# Substitutions in a minibinder modelled against a *Nocardioides* thioesterase

## The starting design

The starting design was a 73-residue minibinder that laid its β-sheet against a thioesterase from an unclassified *Nocardioides*, possibly one domain of that protein. All structures and outcomes described here were computed, with no laboratory measurement behind them.

Target sequence: MADLPERLAAIFADPPCAASLSTRVLDTRLRVAEPDATADAAHFSLELPQEAFGATGTAESYYLFLAASKALSGHVWAMYGDPGSEIESSMSLFSSVREPGTLTLTTEVLKKGRTIAFFRVTIQQNRKVIAECRSTRVFQA

Starting binder sequence: MTIEEFKEEAKKLAFENGLAVIFYSATENGEEYLYAIVVKKNGVDGVRIKLTDDEETIKKALEEFKKLLEEAR

Predicted structure:
Amino acid sequence: MADLPERLAAIFADPPCAASLSTRVLDTRLRVAEPDATADAAHFSLELPQEAFGATGTAESYYLFLAASKALSGHVWAMYGDPGSEIESSMSLFSSVREPGTLTLTTEVLKKGRTIAFFRVTIQQNRKVIAECRSTRVFQA
Amino acid sequence: MTIEEFKEEAKKLAFENGLAVIFYSATENGEEYLYAIVVKKNGVDGVRIKLTDDEETIKKALEEFKKLLEEAR
């Protein structure tokens, strides 16, 4: 089998994964940051599109949520061949994003059981954690 | 309307417009919210409610969500 970094790069290079999430505004904005992904962690960069910034000049948090969900689905798909079905998700937003710039996302497998798994996605700007997402997904055995 | 009624009605309205609604909870500035969002062709729109909002406020949020679904795309 190809190793995880190669599978992850292929998934994000080929739009089928992006199309299945139906988030065209993020299709070219979320990228694998480094080829050092492991089963437990992967790294991405994100450039928010201009439309993510609302009338207040701060990014709408749901663009961050969707980017995290897309990155995690790619990581999980690359690992297991199945992104799973998300049964619970949450986000803690610690800081607002007030200007365009590169964000980094780190997807983590906290625990993977046979049928249920727990994940975290950490979003940073300038090495400052701005948000943390948690996701619980179920898989067919 | 209750939060559960909001979720059921939001799902129904999104489906009628050819869209899928996504729900997630968020903590922002010490407040807990429920977000209801839809991914459209050219963007993402959504509304949020506080978990402590009264039923009239939640009903208004559903009305705002309905307007978002009827907007372009």

The binder's first strand paired with a target strand, Ser25 and Thr27 forming backbone hydrogen bonds with the target's Met91 and Leu93. Binder residues Tyr24, Tyr35, Ile37, Val39 and Val44 covered a target helix bearing Tyr62, Tyr63, Phe65 and Leu66, while the binder's Glu28 and Tyr35 hydrogen-bonded to Ser61 of that helix.

Each variant was compared with the parent sequence, the best design up to that point, which stayed in place unless a replacement is noted.

## L19A/V39I

L19A/V39I was predicted to weaken binding greatly, and no reliable complex was obtained. The binder's Leu19 lay in a loop without steady target contact, whereas Val39, on the second strand, had rested against the target's Thr23 and Leu66. The effects of shortening one side chain and lengthening the other could not be separated.

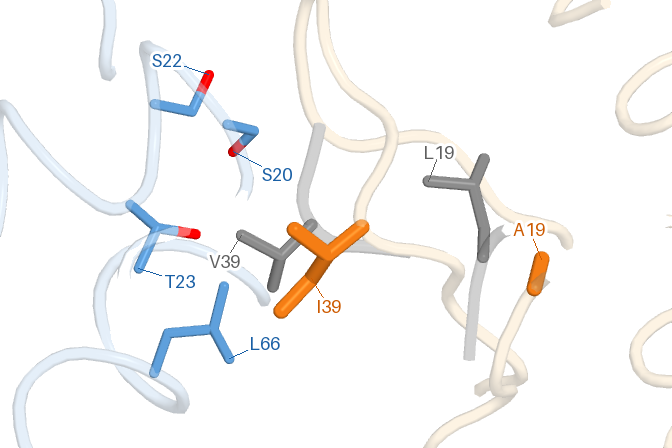
V39I and L19A are shown with target Ser20, Ser22, Thr23 and Leu66, with old side chains gray, new ones orange and target residues blue. The close-ups each come from a single predicted structure, whose polar contacts are dashed; the discussion ignores those that don't recur across predictions.

## A20E/S25K/A26L/E28L

With A20E/S25K/A26L/E28L, predicted affinity was higher, and this variant became the parent sequence. All four substitutions lay on the binder's first strand, where position 20 remained out of contact. Lys25 extended the backbone pairing from the target's Met91 to Ser89 and lay against Ser90. Leu26 met the target's Ser61 and Met91, where alanine had only grazed Met91. Leu28 kept the contact with target Leu93 but gave up glutamate's hydrogen bond to Ser61, which now bonded to the binder's Tyr24.

Longer pairing and fuller nonpolar contact plausibly outweighed several losses along the target helix, although no single substitution could be credited.

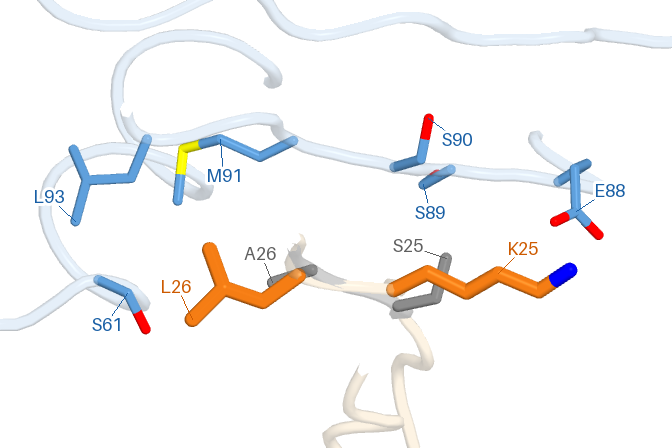
S25K and A26L are shown with target Ser61, Glu88, Ser89, Ser90, Met91 and Leu93.

## I22V/Y24F/K25Y/L26F

The modelled interface deteriorated sharply with I22V/Y24F/K25Y/L26F, leaving the binder's placement uncertain. Its Ile22 had only brushed the target helix, but Tyr24, Lys25 and Leu26 had engaged Ser61 and the target strand. New rings at positions 25 and 26 may have crowded the paired strands.

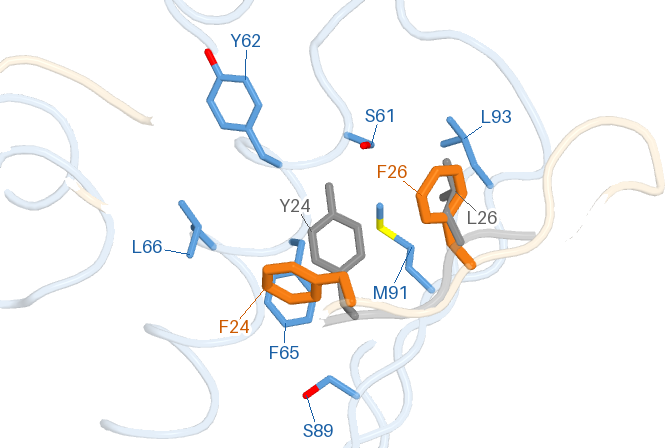
Y24F and L26F are overlaid on the parent's pose with target Ser61, Tyr62, Phe65 and Met91.

## I22L/K25Y

I22L/K25Y came out far behind in the prediction and gave no dependable pose. The binder's Ile22 had been peripheral, whereas Lys25 had paired with the target's Ser89 and Met91. Because the preceding variant also carried K25Y, a rigid ring beside target Ser90 was a possible cause, though both variants altered position 22 as well.

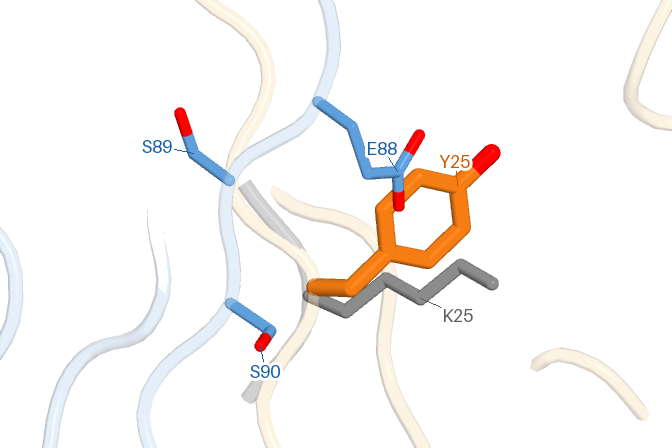
K25Y is overlaid on the parent's pose with target Glu88, Ser89 and Ser90.

## K25E/L28V

Predicted affinity was much lower for K25E/L28V, which could not be docked with confidence. Glutamate reversed the charge of the binder's Lys25 near the target's Glu88, possibly causing repulsion. Valine also offered less reach toward target Leu93 than Leu28 had.

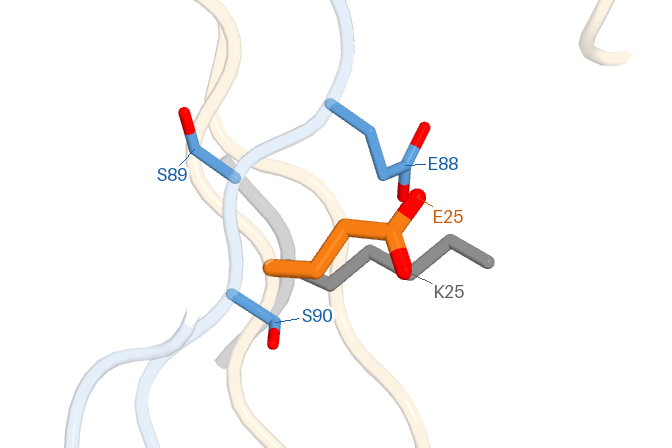
K25E is overlaid on the parent's pose with target Glu88, Ser89 and Ser90.

## K7H/L28I

K7H/L28I was predicted to diminish binding substantially. Position 7, in the binder's first helix, made no steady contact before or after, and Ile28 still met the target's Leu93. The binder's Ile37 lost contact with target Leu66, but this hardly explained so large a decline.

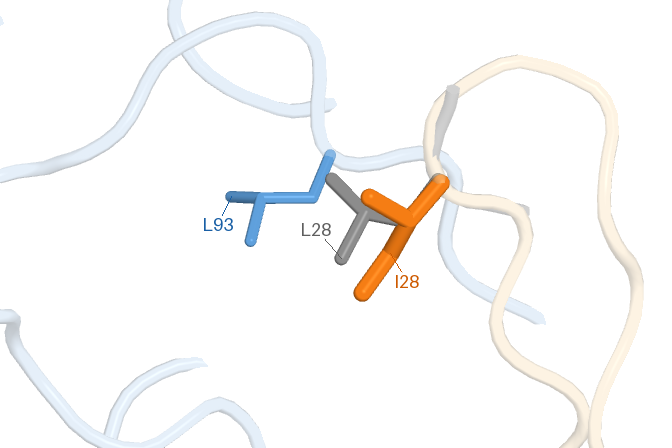
L28I is shown with target Leu93.

## K7Q/I22K/F23M/Y24I

For K7Q/I22K/F23M/Y24I, the prediction was of far weaker binding, with no settled pose. The binder's Lys7, Ile22 and Phe23 had touched the target little or not at all. Its Tyr24, however, had contacted the target's Tyr62, Phe65 and Ser89 and hydrogen-bonded to Ser61 and the Tyr62 backbone. Losing this ring was the likeliest cause, although it was not isolated.

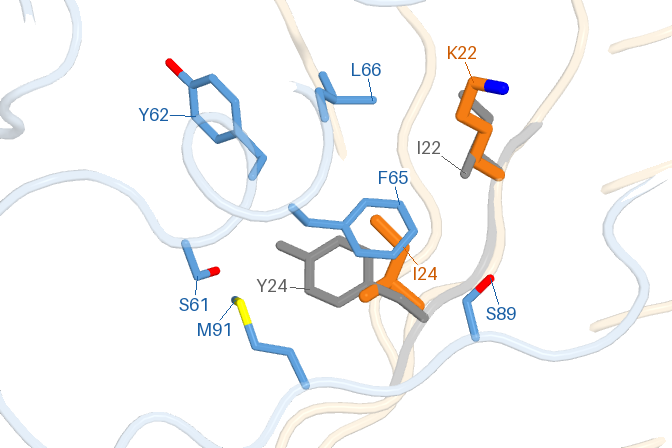
Y24I and I22K are overlaid on the parent's pose with target Ser61, Tyr62, Phe65 and Leu66.

## Y24W

Y24W alone made the modelled interface deteriorate severely, and no credible complex emerged. The binder's Tyr24 had fitted between the target's helix and strand, beside Tyr62, Phe65 and Ser89. Tryptophan is also aromatic, but its fused rings were probably too broad for that space.

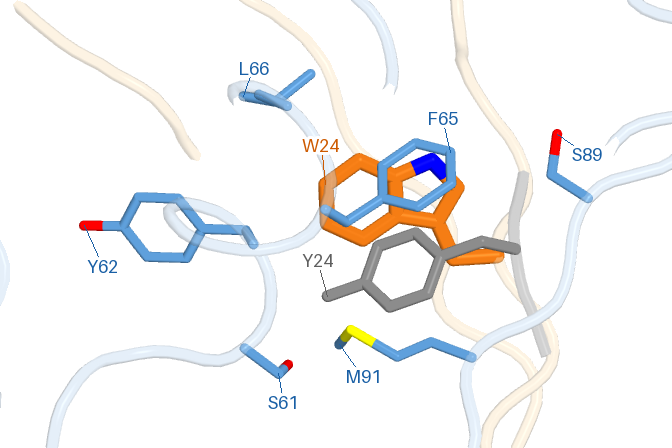
Y24W is overlaid on the parent's pose with target Ser61, Tyr62, Phe65 and Met91.

## I22K/Y24F/L28E/Y35E

Predicted affinity was essentially unchanged by I22K/Y24F/L28E/Y35E, and the parent sequence was retained. The binder's Phe24 lost tyrosine's hydrogen bonds but sat among the target's Tyr62, Phe65, Ser89 and Met91. Binder Lys22 reached target Leu66, and Glu28 stayed against Leu93. On the binder's second strand, Glu35 hydrogen-bonded to target Ser61, which Tyr35 had scarcely reached in the parent, and met Tyr62.

The hydroxyl at position 24 was thus dispensable in this setting, perhaps because Glu35 and added contacts along the helix compensated.

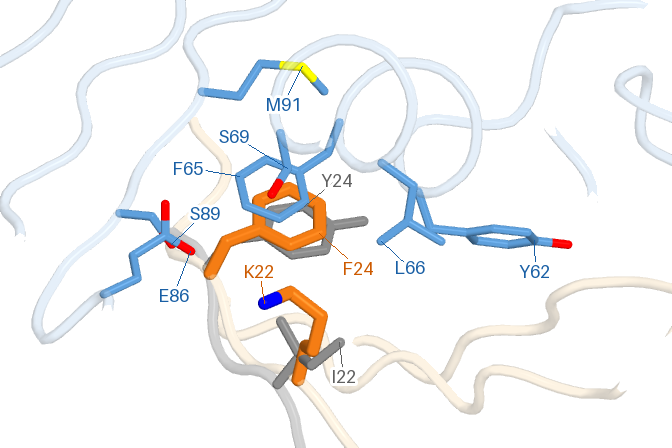
Y24F and I22K are shown with target Tyr62, Phe65, Leu66, Ser89 and Met91.

## K7F/L26F/L28A/V39T

K7F/L26F/L28A/V39T fell well behind in the prediction, without a trustworthy pose. The binder's Lys7 had made no steady contact, and Val39 had touched the target's Ser20. Enlarging Leu26 against target Met91 while truncating Leu28 against Leu93 may have spoiled the fit along the strand.

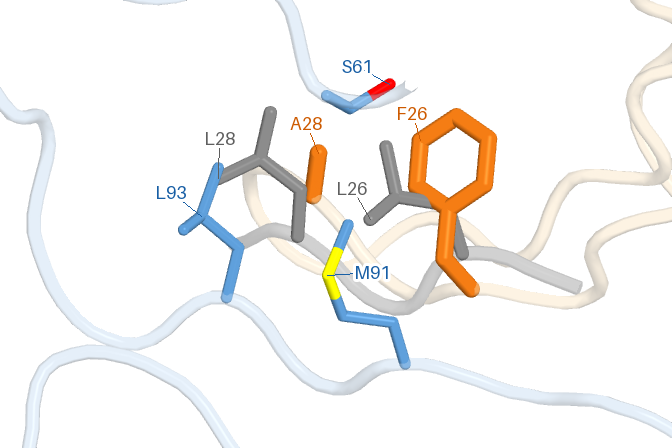
L26F and L28A are overlaid on the parent's pose with target Ser61, Met91 and Leu93.

## F23M/Y24M/L26F/L28W

F23M/Y24M/L26F/L28W was predicted to weaken binding drastically, and its position on the target was unresolved. The binder's Phe23 had only skimmed target Ser89, but the other substitutions removed the central ring and added bulk where leucines had met the target's Met91 and Leu93. L26F had again accompanied a large decline, though never on its own.

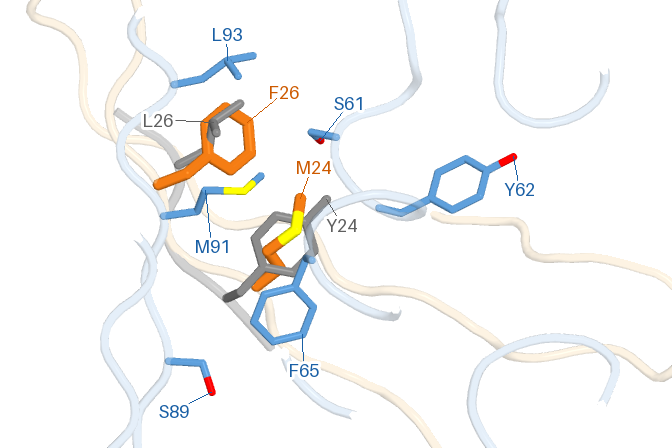
Y24M and L26F are overlaid on the parent's pose with target Tyr62, Phe65, Met91 and Leu93.

## Y24R

Y24R lowered predicted affinity steeply and yielded no convincing pose. Arginine can donate hydrogen bonds, as the binder's Tyr24 had done. Its flexible, charged side chain nevertheless seemed a poor substitute for a flat ring against the target's Tyr62 and Phe65.

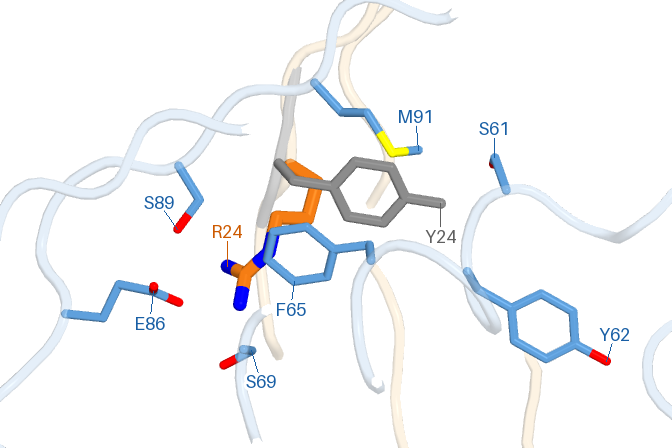
Y24R is overlaid on the parent's pose with target Ser61, Tyr62, Phe65 and Glu86.

## K7E/Y24D

With K7E/Y24D, the modelled interface deteriorated greatly and no firm placement was found. As the binder's Lys7 lacked steady contact, the change at position 24 was the more probable cause. Aspartate would leave much of tyrosine's space empty and put a charge beside the target's Phe65.

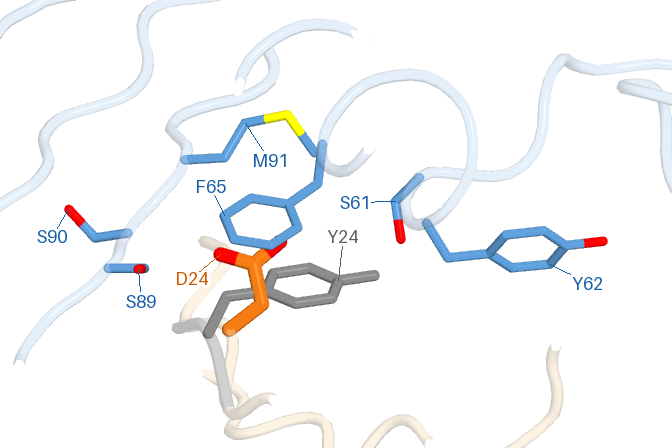
Y24D is overlaid on the parent's pose with target Ser61, Tyr62, Phe65 and Met91.

## Y35E/V39I

Y35E/V39I was predicted to strengthen binding and became the parent sequence. On the binder's second strand, Glu35 replaced tyrosine's glancing contact with target Ser61 by a hydrogen bond, and Ile39 reached target Leu66, where valine had touched Ser20. The binder's Arg48 also bonded to Ser61, while Tyr24 lost its packing against the target's Tyr62.

A carboxylate suits a serine hydroxyl and an extra carbon suits a leucine neighbour, but their contributions were not separated. V39I was evidently acceptable here, so the decline with L19A/V39I may have reflected L19A or the different background.

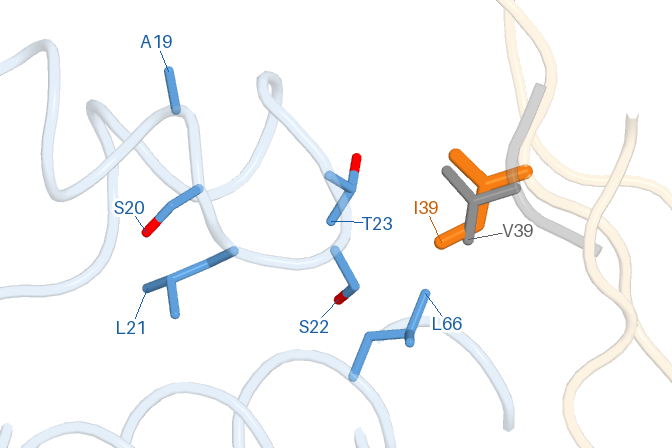
V39I is shown with target Ser20, Ser22, Thr23 and Leu66.

## G46A

G46A came out ahead in the prediction and was carried forward. On the binder's third strand, Gly46 had made no steady contact, whereas alanine's methyl group met the target's Tyr62. The binder's Tyr24 regained its packing against Tyr62, and Val44 gained contact with target Leu66. The methyl probably filled a small gap, and alanine may also have steadied the strand by restricting its backbone.

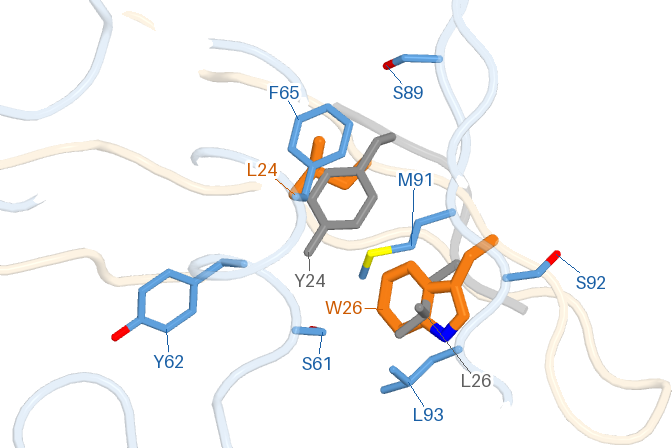
Y24L and L26W, from the variant described next, are overlaid on the parent's pose with target Tyr62, Phe65, Met91 and Leu93.

## Y24L/K25E/L26W/L28E

Y24L/K25E/L26W/L28E, which was tried just before G46A on the parent sequence carrying Y35E/V39I, had far lower predicted affinity and no reliable pose. It removed the binder's ring beside target Phe65, reversed the charge near Glu88, added bulk against Met91 and placed glutamate by Leu93. L28E had been tolerated earlier, so the other substitutions were likelier causes. G46A was therefore made on that same parent.

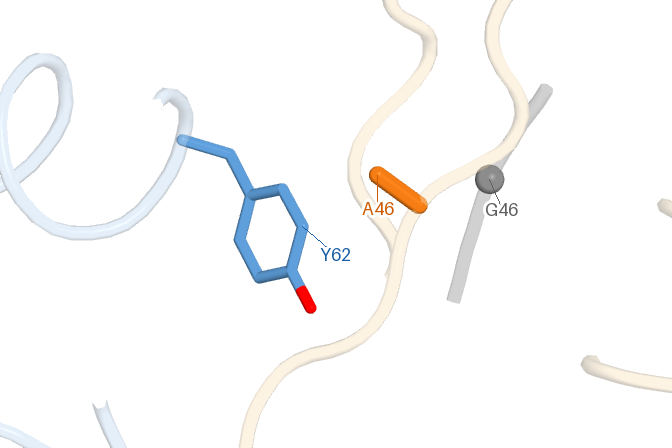
G46A is shown with target Tyr62.

## The resulting design

The best design carried A20E/S25K/A26L/E28L/Y35E/V39I/G46A. Its modelled interface was confident, and its predicted affinity was much higher than that of the starting design.

Final binder sequence: MTIEEFKEEAKKLAFENGLEVIFYKLTLNGEEYLEAIVIKKNGVDAVRIKLTDDEETIKKALEEFKKLLEEAR

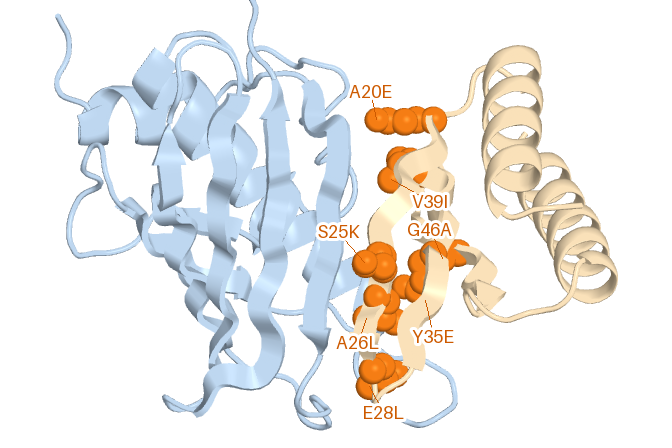
The final complex is shown with the target pale blue, the binder pale orange and side chains that differ from the start as orange spheres.

## What the predictions favored

The predictions favored backbone pairing between binder positions 23 to 27 and the target strand from Ser89 to Leu93, with lysine at 25 and leucines at 26 and 28. Position 24 called for a single aromatic ring beside the target's Tyr62 and Phe65: tyrosine, or phenylalanine in one combination. The target's Tyr62 and Leu66 were best covered by aliphatic binder side chains, namely Ile37, Ile39, Val44 and the small Ala46. Target Ser61 suited polar partners, supplied by the binder's Tyr24, Glu35 and Arg48.

Tryptophan and arginine at position 24 were each disfavored on their own. Other non-aromatic residues there, tyrosine or glutamate at 25, large rings at 26, and valine, isoleucine, alanine or tryptophan at 28 also appeared best avoided, although that evidence came only from combined substitutions.